# A minibinder against a Gemmobacter anti-sigma factor antagonist

The target was an anti-sigma factor antagonist from Gemmobacter.

Target sequence: MHFATHILNGITFVTPDAARLDASTAPALREMLVGCLDAGAQSVVLDLTGVTFLDSSALGALIAAAKRAGRNGPFAVCGVQPAVARLFALTHMDRVFTVHPSKAEALARSTA

Starting binder sequence: SELERKFREALKKYSNDPEVRAAILQLLDLVKKFEKGEITDEELKRQARAMVDEIFDDREDKEELKELVRIILGLIASGNSERVIEMVEKAFEQ

Computed backbone of the complex, before any changes:
Amino acid sequence: MHFATHILNGITFVTPDAARLDASTAPALREMLVGCLDAGAQSVVLDLTGVTFLDSSALGALIAAAKRAGRNGPFAVCGVQPAVARLFALTHMDRVFTVHPSKAEALARSTA
Amino acid sequence: SELERKFREALKKYSNDPEVRAAILQLLDLVKKFEKGEITDEELKRQARAMVDEIFDDREDKEELKELVRIILGLIASGNSERVIEMVEKAFEQ
């Protein structure tokens, strides 16, 4: 499992190179997201545009990142596909981290 | 049963909590793997414990949530996996 990272307008976008995030990828996902935050990234957005499946193990990694960032902190996700959106709705993840419809909206929200 | 009653009470208290919902779904995924023979009972318990430590570590009610996980595992160990799944699905419809 590999992640592309790109900084745009002070936002660190993390993009998985896989369509599925599950128990086999959850540790690497957590390490990447928490690592960006520990390194002092001002804003971290996980780009889920290419992700068609995310299970509850991967959800734990997102929760860990959100907790490291703190309430209303610099961690969000974007590009959520329908299957992942259903999981986020089922688990009330919008109460845990910010969800943007797209990378473009995540960029727009970060500019003054 | 006593475990079922305790589980129902905990679901009533916690079913709208995002972290608890995520933890319960992860636990049920682990149980499905265990029932398919993909992981052992020991691996199920180990991964359930790791999940509790990861998700609930910063919570004031962590000990109560550990007990919830023990109740679920106890129900599964006594052959009540279908009942546990049914109760969770019903609770999460709220």

All structures and binding outcomes described here were computed predictions, and none was measured.

## Helices 2 and 3 near target Ser56 and Gly60

When I55W was made in helix 3 of the starting binder, predicted binding went down. Ile55 had reached the target only through a backbone hydrogen bond to Lys67. The tryptophan kept that bond and packed against target Ser56 and Gly60, while binder Gln26 gained a hydrogen bond to Ser57. These added contacts did not explain the decline, and the mutation was dropped.

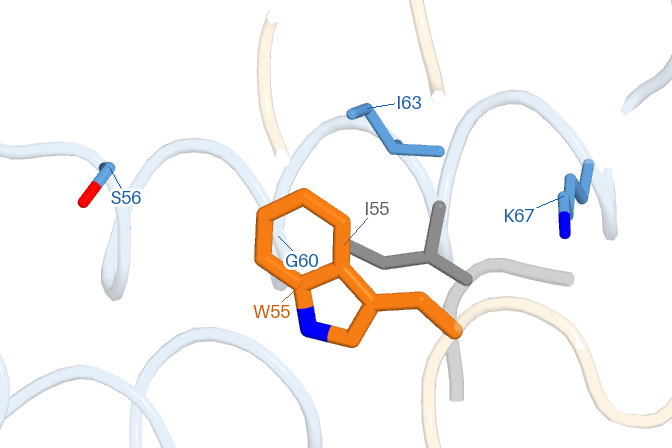
I55W beside target Ser56, Gly60, Ile63 and Lys67, with the old side chain in gray, the new one in orange and target residues in blue. Each close-up shows one of several predicted models, with close polar atoms joined by dashes; the discussion ignores those that don't recur across predictions.

With L25N and K33M engineered into helix 2, the binder was predicted to be a looser partner than the starting design. Leu25 had rested against target Leu90, whereas Lys33 had no consistent contact, and the variant could not be placed reliably on the target. A polar amide is a poor match for a leucine surface, which made L25N the likelier cause, although the mutations were not tested separately.

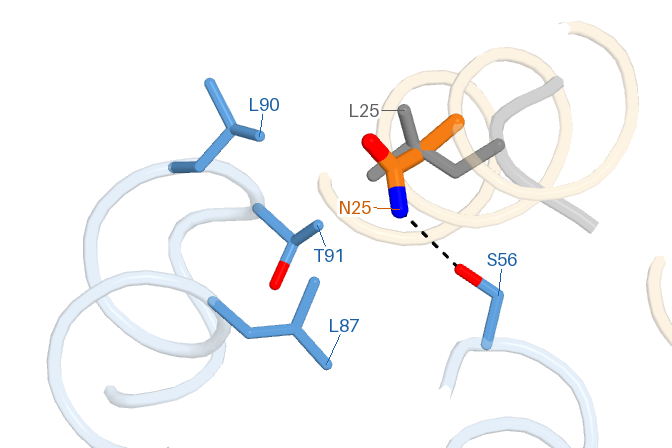
L25N with target Ser56, Leu87, Leu90 and Thr91.

The helix 2 variant Q26H was flagged as probably binding more tightly than the starting design. Gln26 had packed against target Ser56. The histidine lay against both Ser56 and Ser57 and formed a hydrogen bond to Ser57. A fairly rigid ring with polar nitrogens plausibly suited these small hydroxyl-bearing residues better than a flexible amide. This variant became the best design so far.

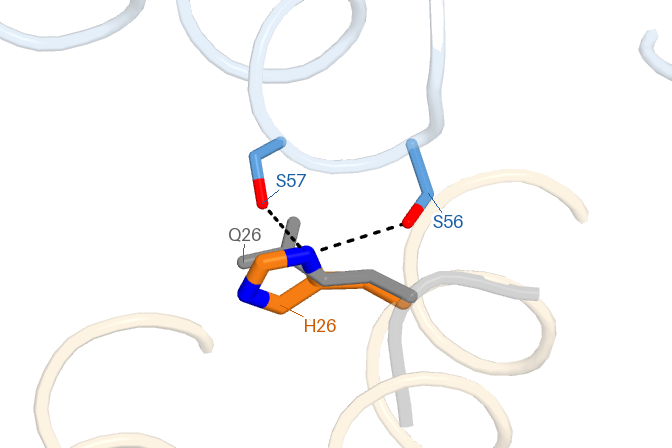
Q26H with target Ser56 and Ser57.

In the case of H26Q combined with K36R, predicted binding suffered. The restored glutamine still touched both target serines and made a backbone hydrogen bond with Ser56, but the bond to Ser57 disappeared. Neither lysine nor arginine at binder position 36 engaged the target consistently. The result agreed with the earlier preference for histidine, though an effect of K36R could not be excluded, and His26 stayed.

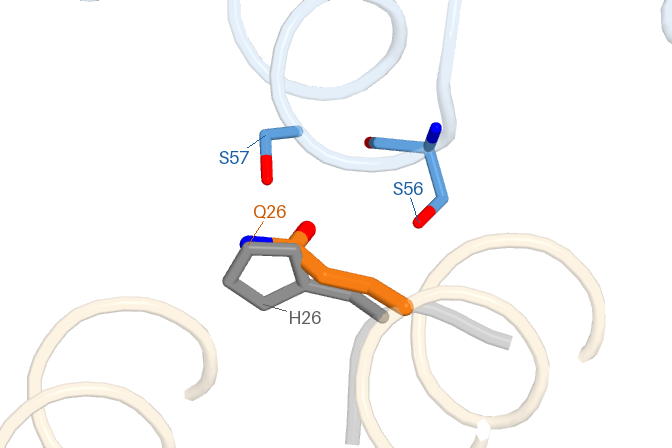
H26Q with target Ser56 and Ser57.

With E54F in helix 3, the binder was predicted to rank far below the best design so far. Glu54 had formed a salt bridge with target Arg30, and after the mutation no dependable binding mode emerged. Phenylalanine removed the negative charge and added a bulky ring, either of which could have unsettled the interface. The glutamate was retained.

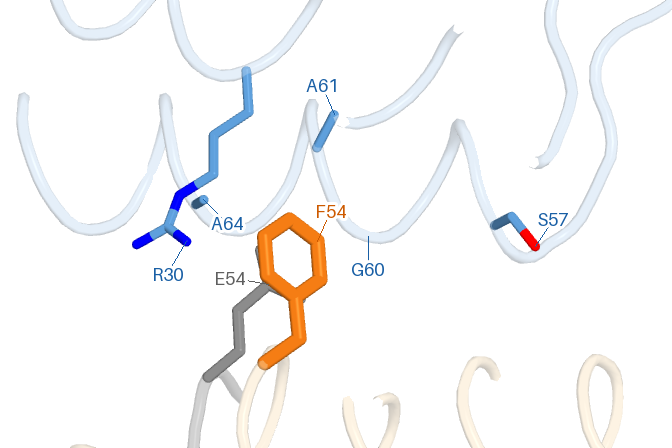
E54F with target Arg30, Ser57, Gly60, Ala61 and Ala64.

When I55Y was made, predicted binding stayed about level with the best design so far. The tyrosine preserved the backbone hydrogen bond to target Lys67, added packing against Gly60 and Ile63, and hydrogen-bonded to the backbone of Ser56. Meanwhile, binder His26 lost its bond to Ser57. The gains and the loss may have offset each other, and the mutation was not carried forward.

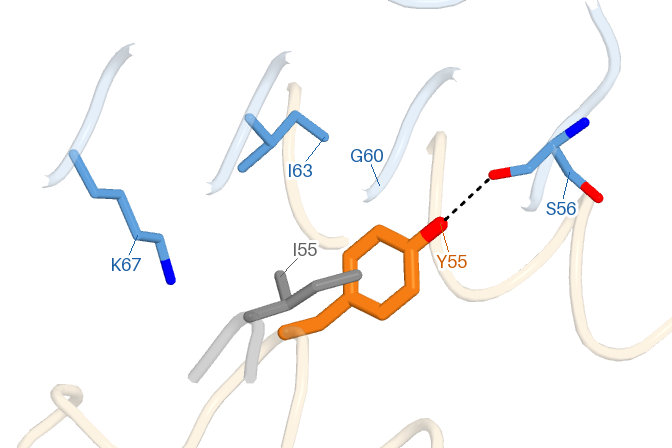
I55Y with target Ser56, Gly60, Ile63 and Lys67.

## The surface around target Lys67

Engineering E19Y into helix 2 gave the target what was predicted to be a tighter partner. Glu19 had made a salt bridge with target Lys67, whereas the tyrosine packed against Ile63, Lys67 and Val96. Binder Glu54 also gained a backbone hydrogen bond to Lys67, and binder Asp58 stopped packing against that lysine. Covering two hydrophobic residues, and perhaps the lysine's aliphatic stem, appeared to be worth more than the ion pair. Tyr19 joined His26 in the best design so far.

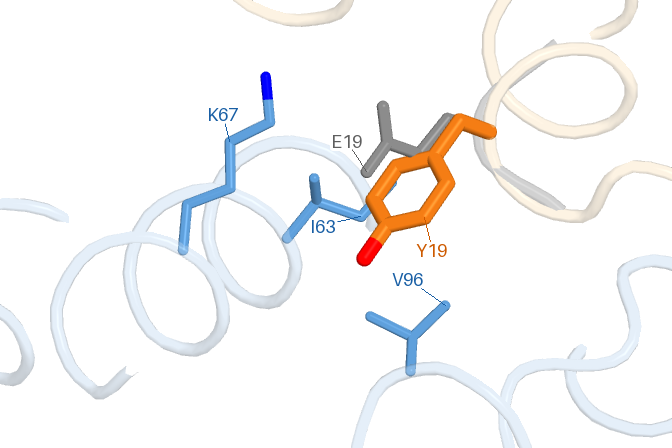
E19Y with target Ile63, Lys67 and Val96.

E54I was flagged as a probably looser binder than the best design so far. The isoleucine packed against target Ser57 and Gly60, but the Arg30 salt bridge and the backbone bond to Lys67 were lost, and the binder shifted on the target. Binder Asn16 lost its backbone bond to Arg95, and Pro18 left His92 and Val96. Binder Leu25 reached Thr91, while Arg21 gained a hydrogen bond to His92 but came close to the similarly charged Arg95. Together with E54F, this suggested that the glutamate helped position the binder in a way these hydrophobic residues could not, and it was kept.

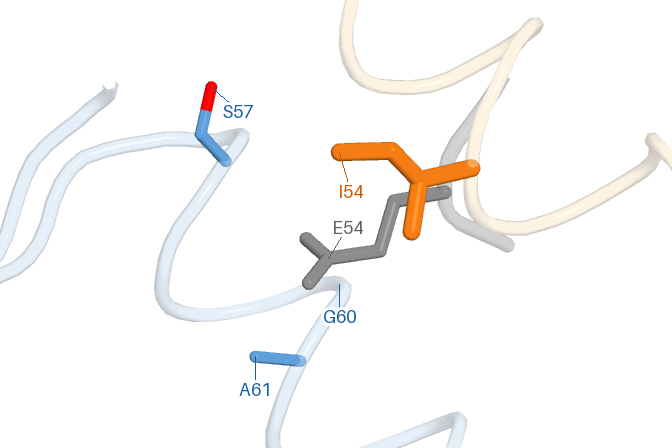
E54I with target Ser57, Gly60 and Ala61, showing the old binder laid onto the new pose.

As for Y19N, predicted binding suffered greatly. Tyr19 had covered target Ile63, Lys67 and Val96, and with asparagine the placement of the binder became uncertain. This short, neutral side chain presumably offered neither the broad surface of tyrosine nor the charge pairing of the original glutamate. Tyr19 remained.

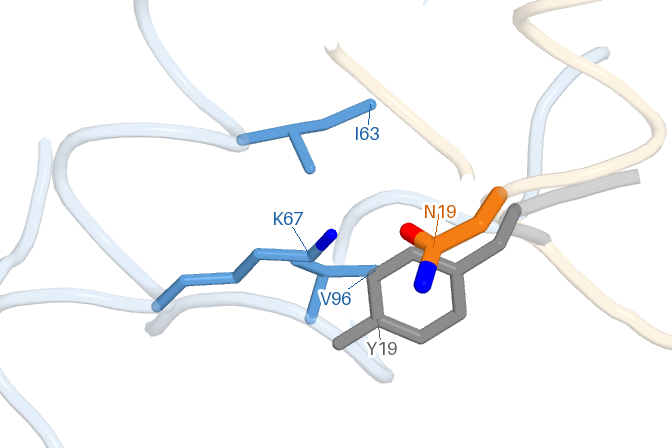
Y19N with target Ile63, Lys67 and Val96.

## Contacts with target Leu90 and Ser56

With F92Y in helix 5, the binder likely ranked below the best design so far. Phe92 had packed against target Leu90, which the tyrosine only grazed, and binder Pro18 lost its contact with Arg95. The added hydroxyl may have kept the ring from settling against the nonpolar leucine, so the mutation was set aside.

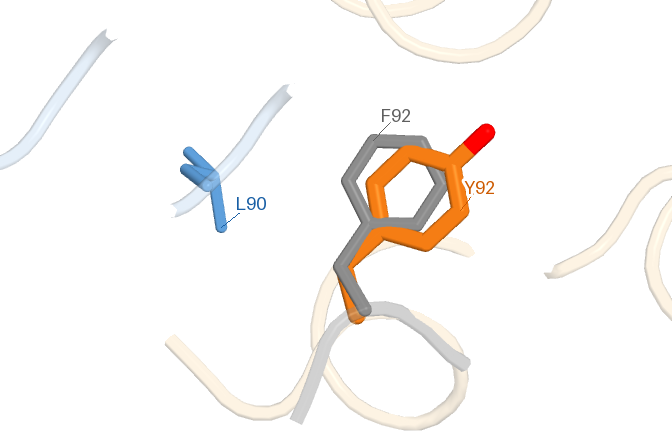
F92Y with target Leu90.

When F92L was made instead, predicted binding also went down. The leucine still packed against target Leu90, and binder Leu25 gained a contact with Ser56, so the contacts offered no clear explanation. Taken together, the two variants hinted at a preference for a ring that was both large and nonpolar. Phe92 was kept.

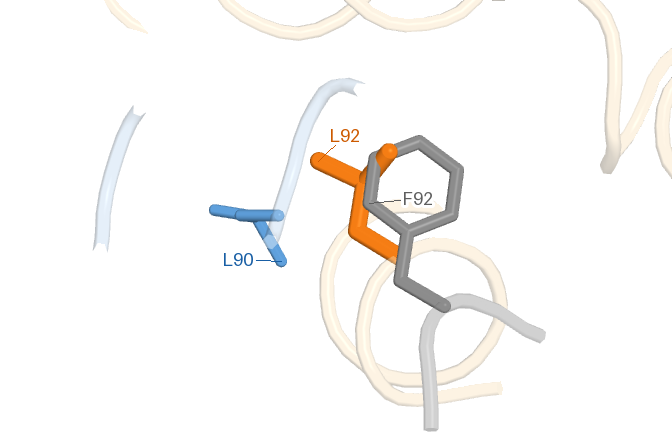
F92L with target Leu90.

Engineering L25S into helix 2 was predicted to make the binder a much looser partner. The packing of Leu25 against target Leu90 vanished, and the serine merely brushed Ser56 and Thr91. A small polar residue probably left a hydrophobic part of the interface unfilled. This agreed with the earlier variant containing L25N, and the leucine stayed.

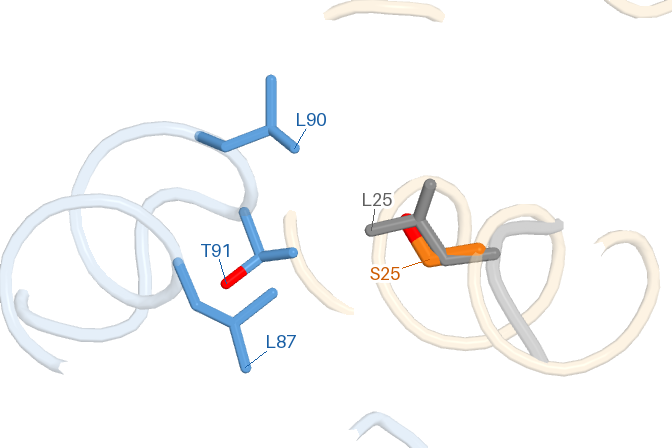
L25S with target Leu87, Leu90 and Thr91.

D29S, one turn farther along helix 2, was flagged as probably binding more loosely than the best design so far. Asp29 had hydrogen-bonded to target Ser56, whereas the serine made only marginal contact with it. Serine can also form hydrogen bonds, but it likely lacked the reach and accepting strength of the carboxylate. Asp29 was retained.

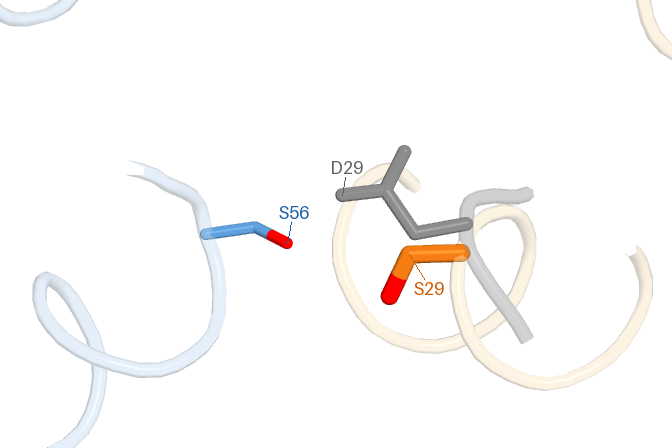
D29S with target Ser56.

## Helices 1 to 3 and the target surface from Gly60 to His92

In the case of E2P combined with I55W, predicted binding improved. Binder position 2, at the start of helix 1, had no lasting target contact as either glutamate or proline. Trp55 kept the backbone hydrogen bond to target Lys67 and added packing against Gly60 and Ile63. Glycine has no side chain, so it can leave room for a flat ring to lie against a helix.

On its own in the starting binder, I55W had lowered predicted binding, with the ring against target Ser56 and Gly60. The presence of His26 and Tyr19 may now have favored a better placement, but E2P could also have contributed, and neither mutation could be credited alone. Both entered the best design so far.

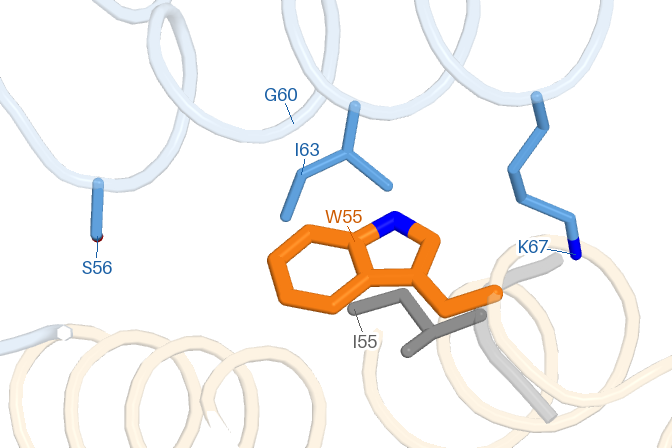
I55W with target Ser56, Gly60, Ile63 and Lys67.

With F56Y in helix 3, the binder was predicted to rank far below the best design so far. Both phenylalanine and tyrosine at this binder position made only glancing contact with target Lys67, so the interface did not account for the large drop. The hydroxyl might have disturbed the binder's own packing. The mutation was discarded.

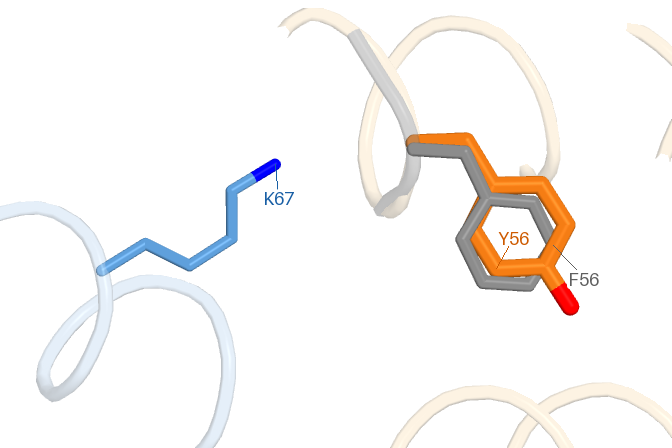
F56Y with target Lys67.

When L25V was made, predicted binding went up. Like the leucine, the valine packed against target Leu90. Binder Ala22 gained a contact with Thr91, while Pro18 lost its contact with Arg95. Valine is smaller than leucine but, unlike serine and asparagine, remains nonpolar, so it may have let helix 2 sit closer without giving up hydrophobic packing. Val25 was added to the best design so far.

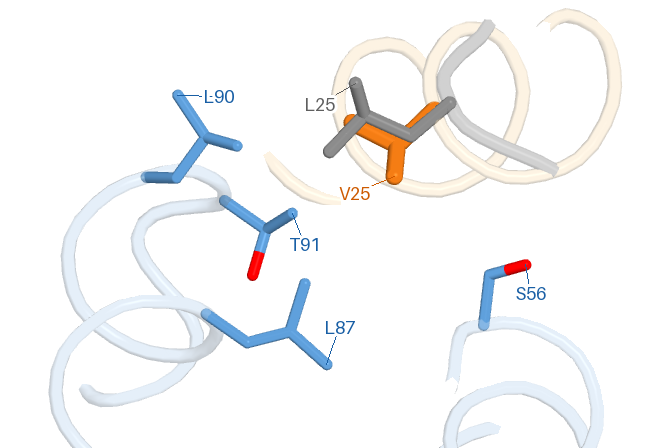
L25V with target Ser56, Leu87, Leu90 and Thr91.

With F7L and R49F engineered into helices 1 and 3, respectively, the binder was predicted to be an essentially unchanged partner. Neither position held a persistent target contact before or after mutation, which fitted the neutral outcome. The pair was not adopted.

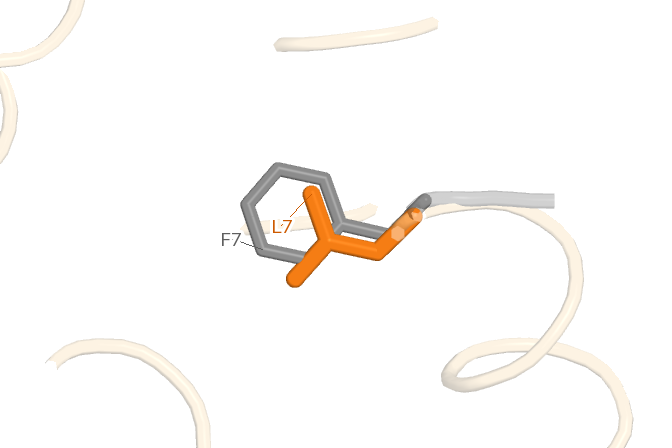
F7L, with no target residue close enough to be drawn.

The helix 2 variant R21Y was flagged as probably binding far more loosely than the best design so far. Arg21 had hydrogen-bonded to the backbone of target Leu90 and packed against Thr91 and His92. The tyrosine engaged only His92, through packing and a hydrogen bond, and binder Glu54 lost its backbone bond to Lys67. The long, flexible arginine probably reached the Leu90 carbonyl in a way the rigid ring could not, and it was kept.

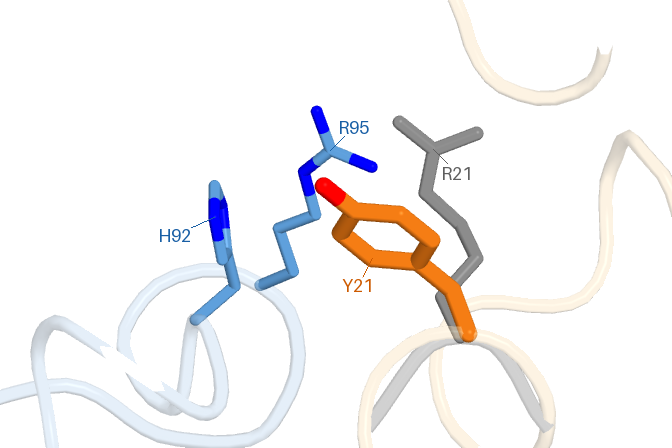
R21Y with target His92 and Arg95, showing the old binder laid onto the new pose.

## The final design

The best design overall carried E2P, E19Y, L25V, Q26H and I55W. It was predicted to bind far better than the starting binder, and its interface was modelled with confidence.

Final binder sequence: SPLERKFREALKKYSNDPYVRAAIVHLLDLVKKFEKGEITDEELKRQARAMVDEWFDDREDKEELKELVRIILGLIASGNSERVIEMVEKAFEQ

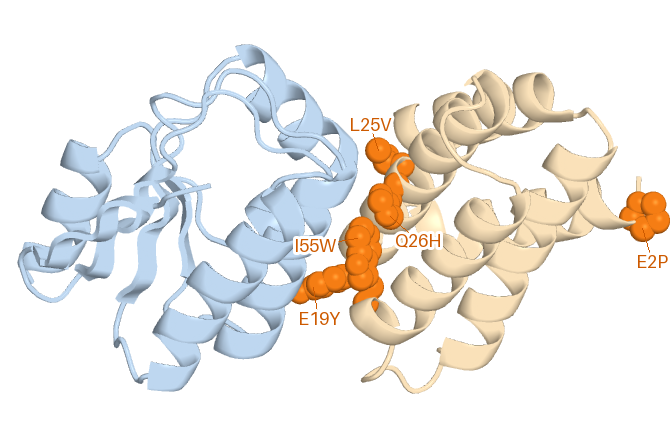
The whole final complex, with the target in pale blue, the binder in pale orange and side chains that differ from the start as orange spheres.

## What the target wants from a binder

The predictions favored an interface carried mainly by binder helix 2, combining nonpolar packing with well-placed hydrogen bonds. Position 19 did best with a broad aromatic side chain over target Ile63, Lys67 and Val96, while nearby Pro18 lay against His92 and Val96. Target Leu90 was best served by a compact hydrophobic residue at position 25 and phenylalanine at position 92 in helix 5. Arginine was favored at position 21, where it reached the Leu90 backbone. Target Ser56 and Ser57 suited polar partners, namely binder His26 and Asp29, both of which hydrogen-bonded to Ser56 in the final model.

In helix 3, the predictions favored glutamate at position 54, although the final model showed its backbone bond to target Lys67 without the earlier Arg30 salt bridge. Binder Asp58 supplied a salt bridge to Lys67. Tryptophan at position 55 could cover target Gly60 and Ile63, but it was favored only alongside other mutations.

The predictions argued against small polar residues at binder positions 19 and 25, serine at 29, large hydrophobic residues at 54, leucine at 92, and tyrosine at 21, 56 or 92.